The target is the cyclic di-GMP phosphodiesterase response regulator RpfG from Desulfovibrionaceae.

Target sequence: MLKGREELLRIIRTISIGGPADGIEALTGPEYDPDIQELAEAVALMLAKIEAREDRLEQLLAKIRSDMVNTITAVAHALGARDAYTEGHGERVGVYARRLAQRLGLPAAEVERIRIAGTLHDIGKIGFSDRIFNSEDTPLTKEMVDEIHRHPEWGRDILKNLDFLGPALEYVYAHHELMDGSGYPRGLKGEDIPLGARILCVADYFDAMTTDRPYQRGRSVDEAFAILRSLAGTSLDADLVETFILEVEEDGTVQKP

Starting nanobody, numbered sequentially along the chain: DVQLVESGGGLVQPGGSLRLSCAASGDISYILFYGWYRQAPGKQRELVATINKNGNSGYADSVKGRFTISRDNAKNTVYLQMNSLRPEDTAVYYCNAASDIGGFYFYDYWGQGTLVTVSS

The two are predicted to dock like this:
């Protein structure tokens, strides 16, 4: 019976079910049979190569995810060519939402999900008819308002096959839900609205109020804060509104590129 | 379409009171909040007070304690009670209503204004 044979087999069986390789390097010691030493060295080398390949696969997946977000963002920027307000809006909302999420102390992965959802939240506007883009100077009809109200659902539908988005997809779908249940598309109320979507809603309202449009100048920051406070507790999450106002007061508004 | 009609403006002596009214009509179901703004000659329009659909209100510092915004949901009317009026309150007062038309625009509606004059 070769010294270390049973221990080597135990370690190999542990590895085969996804367990640790602890002890494999000890079997390369001089007290073990030369055949066991050679096998242990081969197993250790194979494990090092497997670990290196797993690390590289994780890096490649992260790059693919980043490239997918950048590609979809580029499509969203092309949408902005039809509407001066929409140009840059998604990126500003993503930055505002990230800053709010960071101030709340959310985990870094969740902060990045919220930033991505903010950047992409309006992708569903690509489905708008030309009449929506051609109506800047006239009051909107009920039919046009109903069409506009579908963009969160259309955004979810565009993005639904991107599994890496995870909870961010739900944030895009719910970013127009209001705390009193008067929002859309589902009429979610209060804490049934995901925190990430509530964060997007505050950021979106602020950017919408403070950004110039061809037919309307943006409101001042102080005016926008007064309006956000008046909407707190009914349309907007009150704690998020106060945290957002503090964040903007300390670090300023997002600059246009 | 939403229509806002102000009333109640006029001439008043310093220290007097006025009550402005803003009657809203049309497709008002999407209105998130109402506000009163004022514009004195040669000055920019400034926010005076806001009120949301639940009656939560906000005020500019210059009017806090003297002005009260309120609403009557049954009549779709927003009020501005102005007490202890001063000459610097002289302005055209505008009613504003804003709707969230969902991720594309805040759509603002404005009345034609009502003049308030506080004579010295």
């Amino acid at each position: 019976m070769l010294k270390g044979r049973e221990e080597l087999l135990r370690i190999i069986r542990t590895i085969s079910i996804g367990g640790p390789a602890d002890g494999i390097e000890a079997l390369t010691g001089p007290e073990y049979d030369p055949d066991i030493q050679e096998l242990a060295e081969a197993v250790a080398l194979m494990l090092a190569k497997i670990e290196a390949r797993e690390d590289r696969l994780e890096q490649l997946l992260a790059k693919i995810r980043s490239d997918m977000v950048n590609t979809i963002t580029a499509v969203a920027h092309a949408l902005g060519a039809r509407d001066a307000y929409t140009e840059g809006h998604g990126e500003r909302v993503g930055v505002y939402a990230r800053r709010l999420a960071q101030r709340l102390g959310l985990p870094a992965a969740e902060v990045e999900r919220i930033r991505i959802a903010g950047t992409l939240h309006d992708i569903g506007k690509i489905g708008f008819s030309d009449r929506i883009f051609n109506s800047e100077d006239t009051p909107l009809t009920k039919e046009m308002v109903d069409e506009i109200h579908r963009h969160p659902e259309w955004g979810r539908d565009i993005l639904k096959n991107l599994d890496f988005l995870g909870p961010a997809l739900e944030y895009v779908y719910a970013h127009h839900e209001l705390m009193d249940g008067s929002g859309y598309p589902r009429g979610l109320k209060g804490e049934d609205i995901p925190l990430g979507a509530r964060i997007l809603c505050v950021a979106d309202y602020f950017d919408a109020m403070t950004t110039d449009r061809p037919y309307q100048r943006g409101r001042s920051v102080d005016e926008a804060f007064a309006i956000l406070r008046s909407l707190a507790g009914t349309s907007l999450d009150a704690d998020l509104v106060e945290t957002f106002i503090l964040e903007v007061e300390e670090d300023g508004t997002v600059q246009k590129p | 379409d939403v229509q806002l009609v102000e009333s109640g403006g006029g001439l008043v002596q310093p220290g007097g009171s006025l009550r402005l009214s803003c009657a809203a009509s049309g497709d008002i179901s999407y209105i998130l909040f109402y506000g009163w703004y004022r514009q004195a000659p040669g000055k920019q329009r400034e926010l005076v007070a806001t009120i949301n659909k639940n009656g939560n209100s906000g005020y500019a510092d210059s009017v806090k304690g003297r002005f009260t915004i309120s609403r009557d949901n049954a009549k779709n009317t927003v009020y501005l009670q102005m007490n202890s009026l001063r000459p610097e309150d002289t302005a055209v007062y505008y009613c504003n209503a804003a709707s969230d038309i969902g991720g594309f625009y805040f759509y603002d509606y404005w009345g034609q204004g009502t003049l308030v004059t506080v004579s010295s």

All structures and binding effects described here are computed predictions, not measurements.

## Mutant 1: L32N

The binder's Leu32, in CDR1, rests against Tyr205 on a target helix. Carrying L32N, the binder is predicted to hold the target about as well as the starting design, which remains the template for the next mutation.

Asn32 only grazes Tyr205, while the binder's Tyr37 and Asn96 gain hydrogen bonds to target Arg219. These may offset the lost packing.

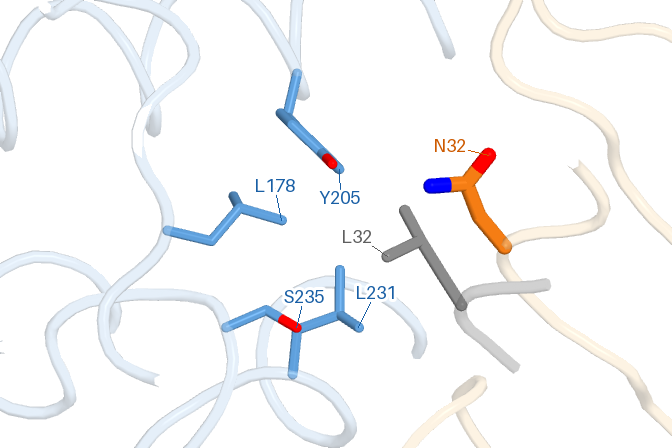
L32N near target Tyr205 and Leu231, with the old side chain gray, the new one orange and target residues blue. Dashes in these pictures mark polar contacts in a single prediction; some don't hold up in repeat predictions, and the text doesn't count them.

## Mutant 2: I101L

Ile101, in CDR3, lies against the target's hydrophobic Leu140 and Val145. With I101L, predicted affinity rises, and this mutant becomes the template.

Leu101 keeps only the Leu140 contact, but elsewhere the binder's Tyr37 and Leu47 backbone form hydrogen bonds to target Arg219 and Glu223, respectively, and its Thr50 meets target Ile227. Leucine is similarly greasy but branches farther from the backbone, which may let the whole binder settle better.

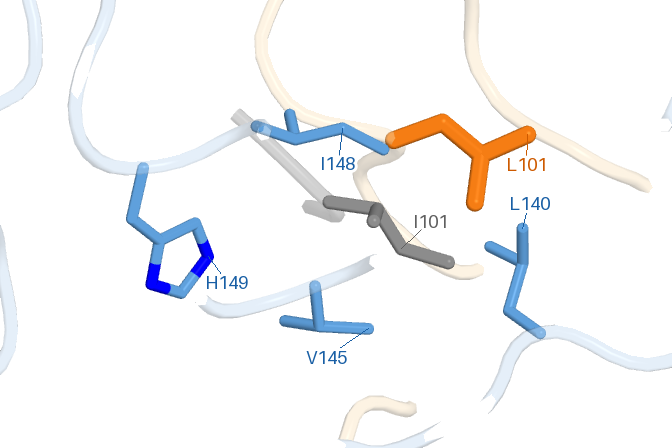
I101L beside target Leu140, Val145 and Ile148.

## Mutant 3: N56R

Asn56, in CDR2, touches target Ser230. The predicted consequence of N56R is a loss of binding, so the template stays.

Arg56 hydrogen-bonds to the backbone of target Ala232 but gives up Ser230. The binder's Phe33 and Thr50 also lose their respective contacts with target Arg219 and Ile227. The long, charged side chain may be hard to fit without disturbing its neighbors.

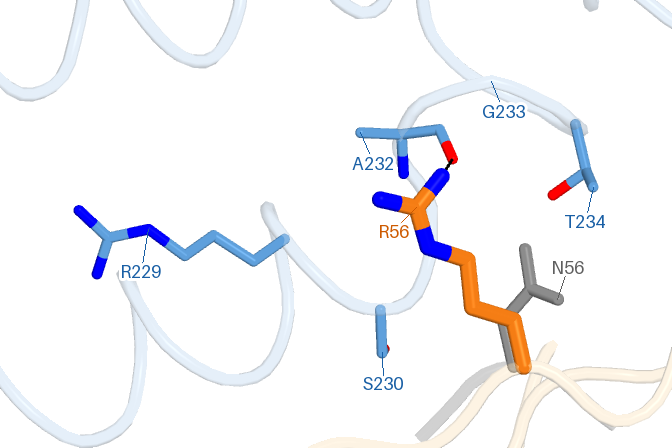
N56R near target Arg229, Ser230 and Ala232.

## Mutant 4: N52G

Asn52, also in CDR2, sits against target Ser230 and hydrogen-bonds to its backbone and to Thr234. Compared with the template, N52G is predicted to enhance affinity greatly, and it is carried forward alongside I101L.

Gly52 hardly reaches Ser230. However, the binder's Thr50 now contacts target Ala226, and its Asn56 bonds to the backbone of target Ala232. Removing the side chain probably lets CDR2 fit this helix and the following loop more comfortably, outweighing the lost hydrogen bonds.

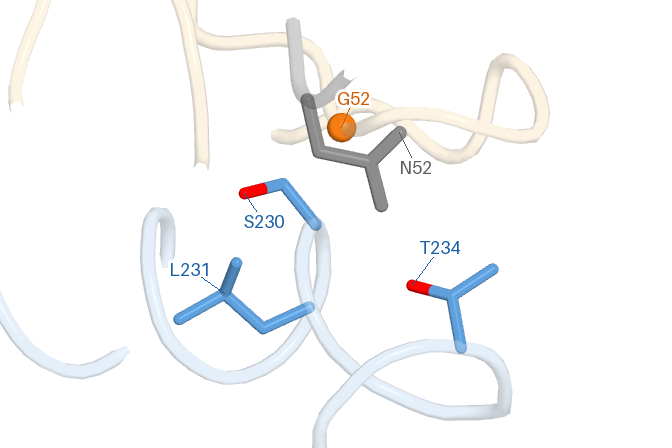
N52G facing target Ser230, Leu231 and Thr234.

## Mutant 5: F104L

Phe104, in CDR3, nestles among target Lys125, Phe128 and Phe133. When F104L alters the binder, its modelled grip stays about the same, and the template is unchanged.

Leu104 touches the same residues and adds a backbone hydrogen bond to target Tyr85. An aliphatic side chain seems able to stand in for the ring.

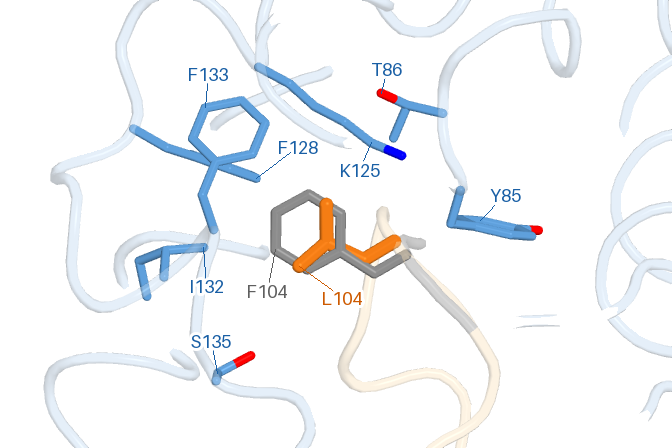
F104L among target Tyr85, Lys125, Phe128 and Phe133.

## Mutant 6: N56S

The binder's Asn56 now both touches target Ser230 and bonds to the Ala232 backbone. Carrying N56S, the binder roughly matches the template in predicted binding, and the mutation is not kept.

Ser56 preserves both interactions. Together with the arginine result, this suggests that a compact polar residue suits the site.

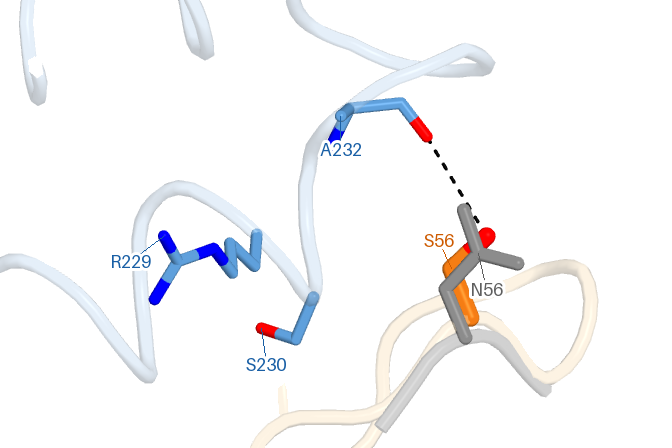
N56S beside target Ser230 and Ala232.

## Mutant 7: Y107M

Tyr107, in CDR3, leans on Leu140 in a target loop. With Y107M, computed affinity holds steady, and the template keeps tyrosine.

Met107 leaves Leu140 and only brushes target Glu136 and Thr138, so the ring's packing probably contributes little.

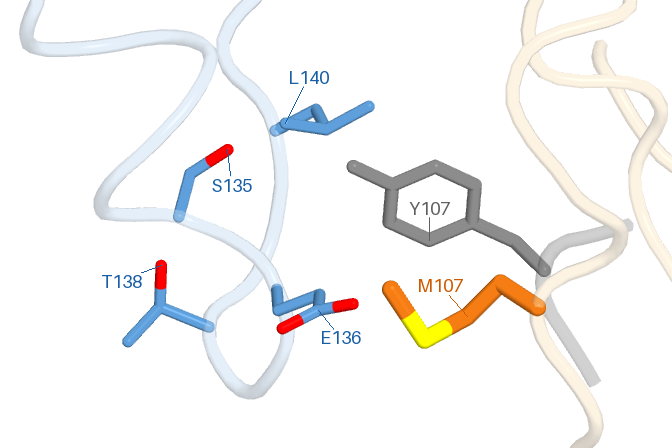
Y107M near target Glu136, Thr138 and Leu140.

## Mutant 8: D100P

Asp100, in CDR3, lies against target Tyr205 and hydrogen-bonds to it. D100P makes essentially no difference to predicted binding and is not adopted.

Pro100 has no lasting contact with the target, but the binder's Phe104 and Tyr105 pick up target Thr86 and Tyr85, respectively. Proline restricts the backbone and may compensate by favoring a useful loop shape.

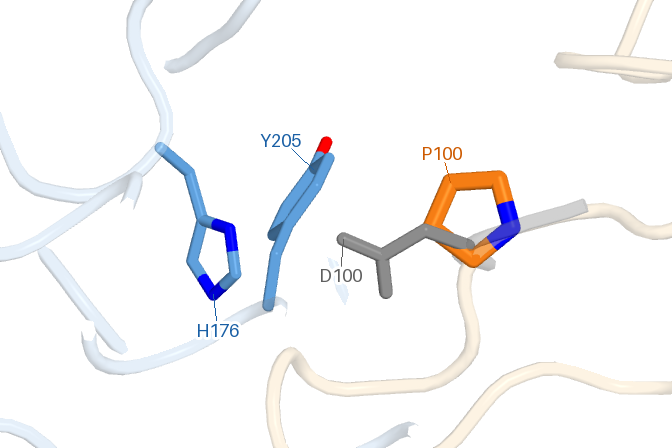
D100P near target His176 and Tyr205.

## Mutant 9: N96K

Asn96, at the base of CDR3, makes only glancing contact with target Arg219. Compared with the template, N96K is predicted to reduce affinity, and it is dropped.

Lys96 puts a positive charge close to that arginine. The binder's Tyr37 switches its hydrogen bond from Arg219 to target Glu223, and its Leu47 backbone lets go of Glu223, among other shifts. Charge repulsion is the likely cause.

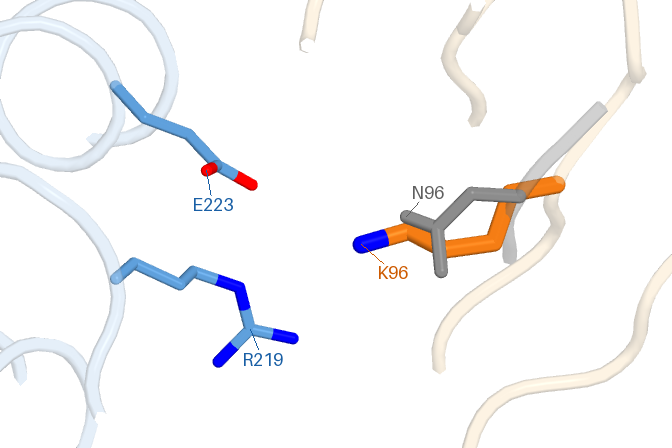
N96K beside target Arg219 and Glu223.

## Mutant 10: D108E

Asp108, in CDR3, forms a salt bridge with Arg219 and a hydrogen bond to Gln216, both in a target loop. When D108E alters the binder, its predicted grip tightens. The template now carries I101L+N52G+D108E.

Glu108 keeps both partners and adds a salt bridge to target Arg213, while the binder's Phe104 gains contact with target Thr86. The extra methylene probably gives the carboxylate enough reach to engage both arginines.

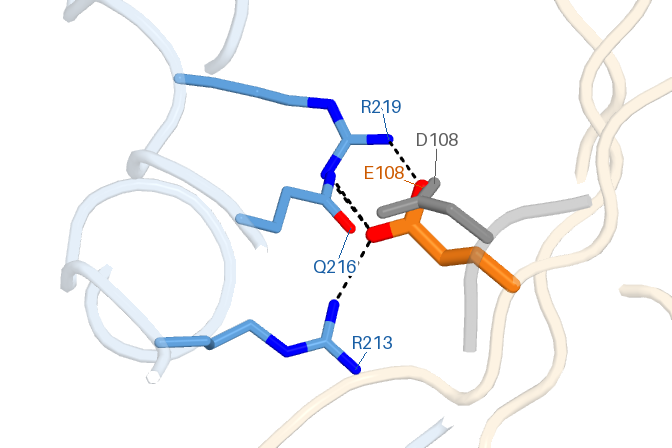
D108E among target Arg213, Gln216 and Arg219.

## Mutant 11: L32T

The binder's Leu32 still rests on target Tyr205. Carrying L32T, the binder is predicted to bind far more weakly than the template, so leucine stays.

Thr32 loses Tyr205 and merely skims target Leu231 and Ser235. Also gone are the hydrogen bonds from binder Lys53 to target Ser182 and from binder Asp100 to target His176, along with binder Leu101's contact with target Ile148. Since asparagine is tolerated here, lost packing alone is an unlikely explanation. Threonine's branching next to the backbone may matter, as may the different template.

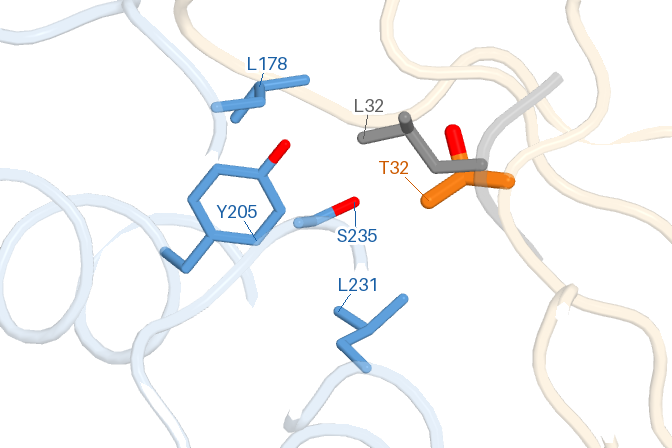
L32T near target Tyr205, Leu231 and Ser235.

## Mutant 12: F104Y

In this template, the binder's Phe104 contacts target Leu79, Thr86, Lys125 and Phe133. With F104Y, expected affinity is about level, and phenylalanine is retained.

Tyr104 keeps Thr86 and Lys125 but trades the others for target Tyr85, while binder Leu101 slips off target Val145 and Ile148. The site appears to accommodate the hydroxyl without profiting from it.

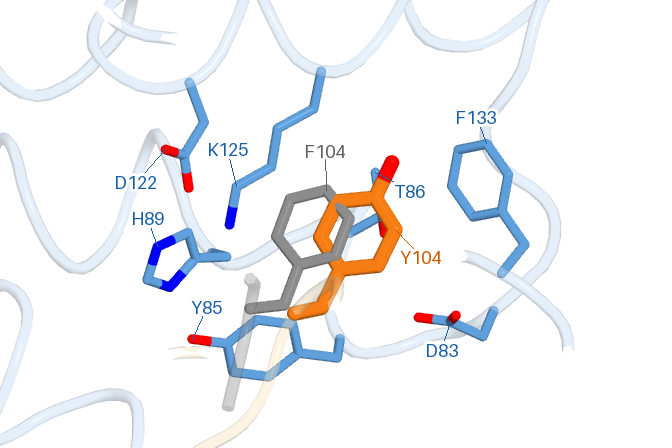
F104Y among target Tyr85, Thr86, Lys125 and Phe133.

## Mutant 13: D100V

The binder's Asp100 now hydrogen-bonds to target His176 as well as Tyr205, whose side it still touches. The predicted consequence of D100V is a large loss of binding, and the template stands.

Val100 stays against Tyr205 but cannot make those bonds. The binder's Leu101 and Phe106 also lose target Val145 and Tyr205, respectively. Missing hydrogen bonds may not be the whole story, because proline is tolerated on an earlier template. Valine's branched, nonpolar side chain may also unsettle the loop.

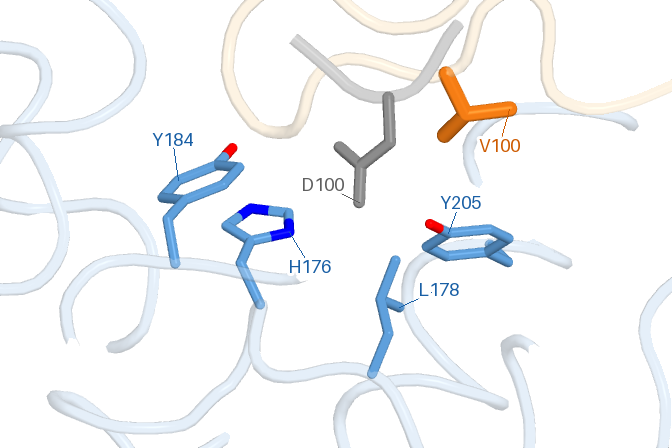
D100V beside target His176, Tyr184 and Tyr205.

## Mutant 14: S57G

Ser57, in CDR2, scarcely reaches target Ser230. Compared with the template, S57G is predicted to preserve affinity, and it is not carried forward.

Gly57 makes no persistent contact, consistent with a position at the fringe of the interface.

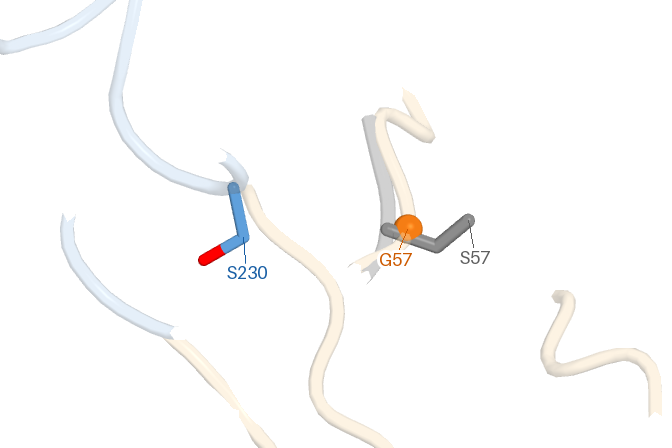
S57G near target Ser230.

## What the target wants

The best design is I101L+N52G+D108E, with a confidently modelled interface and far better predicted binding than the start.

Final sequence: DVQLVESGGGLVQPGGSLRLSCAASGDISYILFYGWYRQAPGKQRELVATIGKNGNSGYADSVKGRFTISRDNAKNTVYLQMNSLRPEDTAVYYCNAASDLGGFYFYEYWGQGTLVTVSS

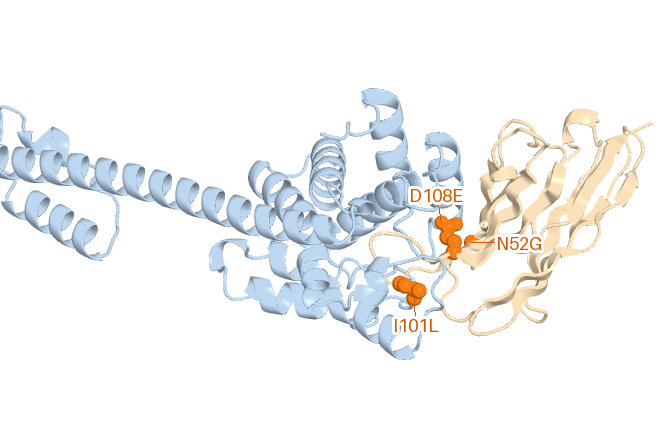
The final complex, with the target pale blue, the binder pale orange and I101L+N52G+D108E marked by orange spheres.

CDR3 carries much of the modelled interface. The predictions favor leucine at binder position 101, against target Leu140, Val145 and Ile148, and glutamate at 108, within reach of target Arg213 and Arg219. Binder position 104 accepts phenylalanine, leucine or tyrosine, and 107 tolerates methionine. The binder's Phe106 lies against target Tyr205, Ala208 and Met209, and its Lys53 pairs with target Asp180, though neither is tested by mutation.

In CDR2, the predictions favor small residues facing target Ser230: glycine at 52, and asparagine or serine at 56. Around target Tyr205, they support keeping the binder's Leu32 and Asp100, although asparagine and proline, respectively, are tolerated on earlier templates. They argue against the beta-branched threonine at 32 and valine at 100, a bulky arginine at 56, and a positive charge at 96 beside the target's Arg219.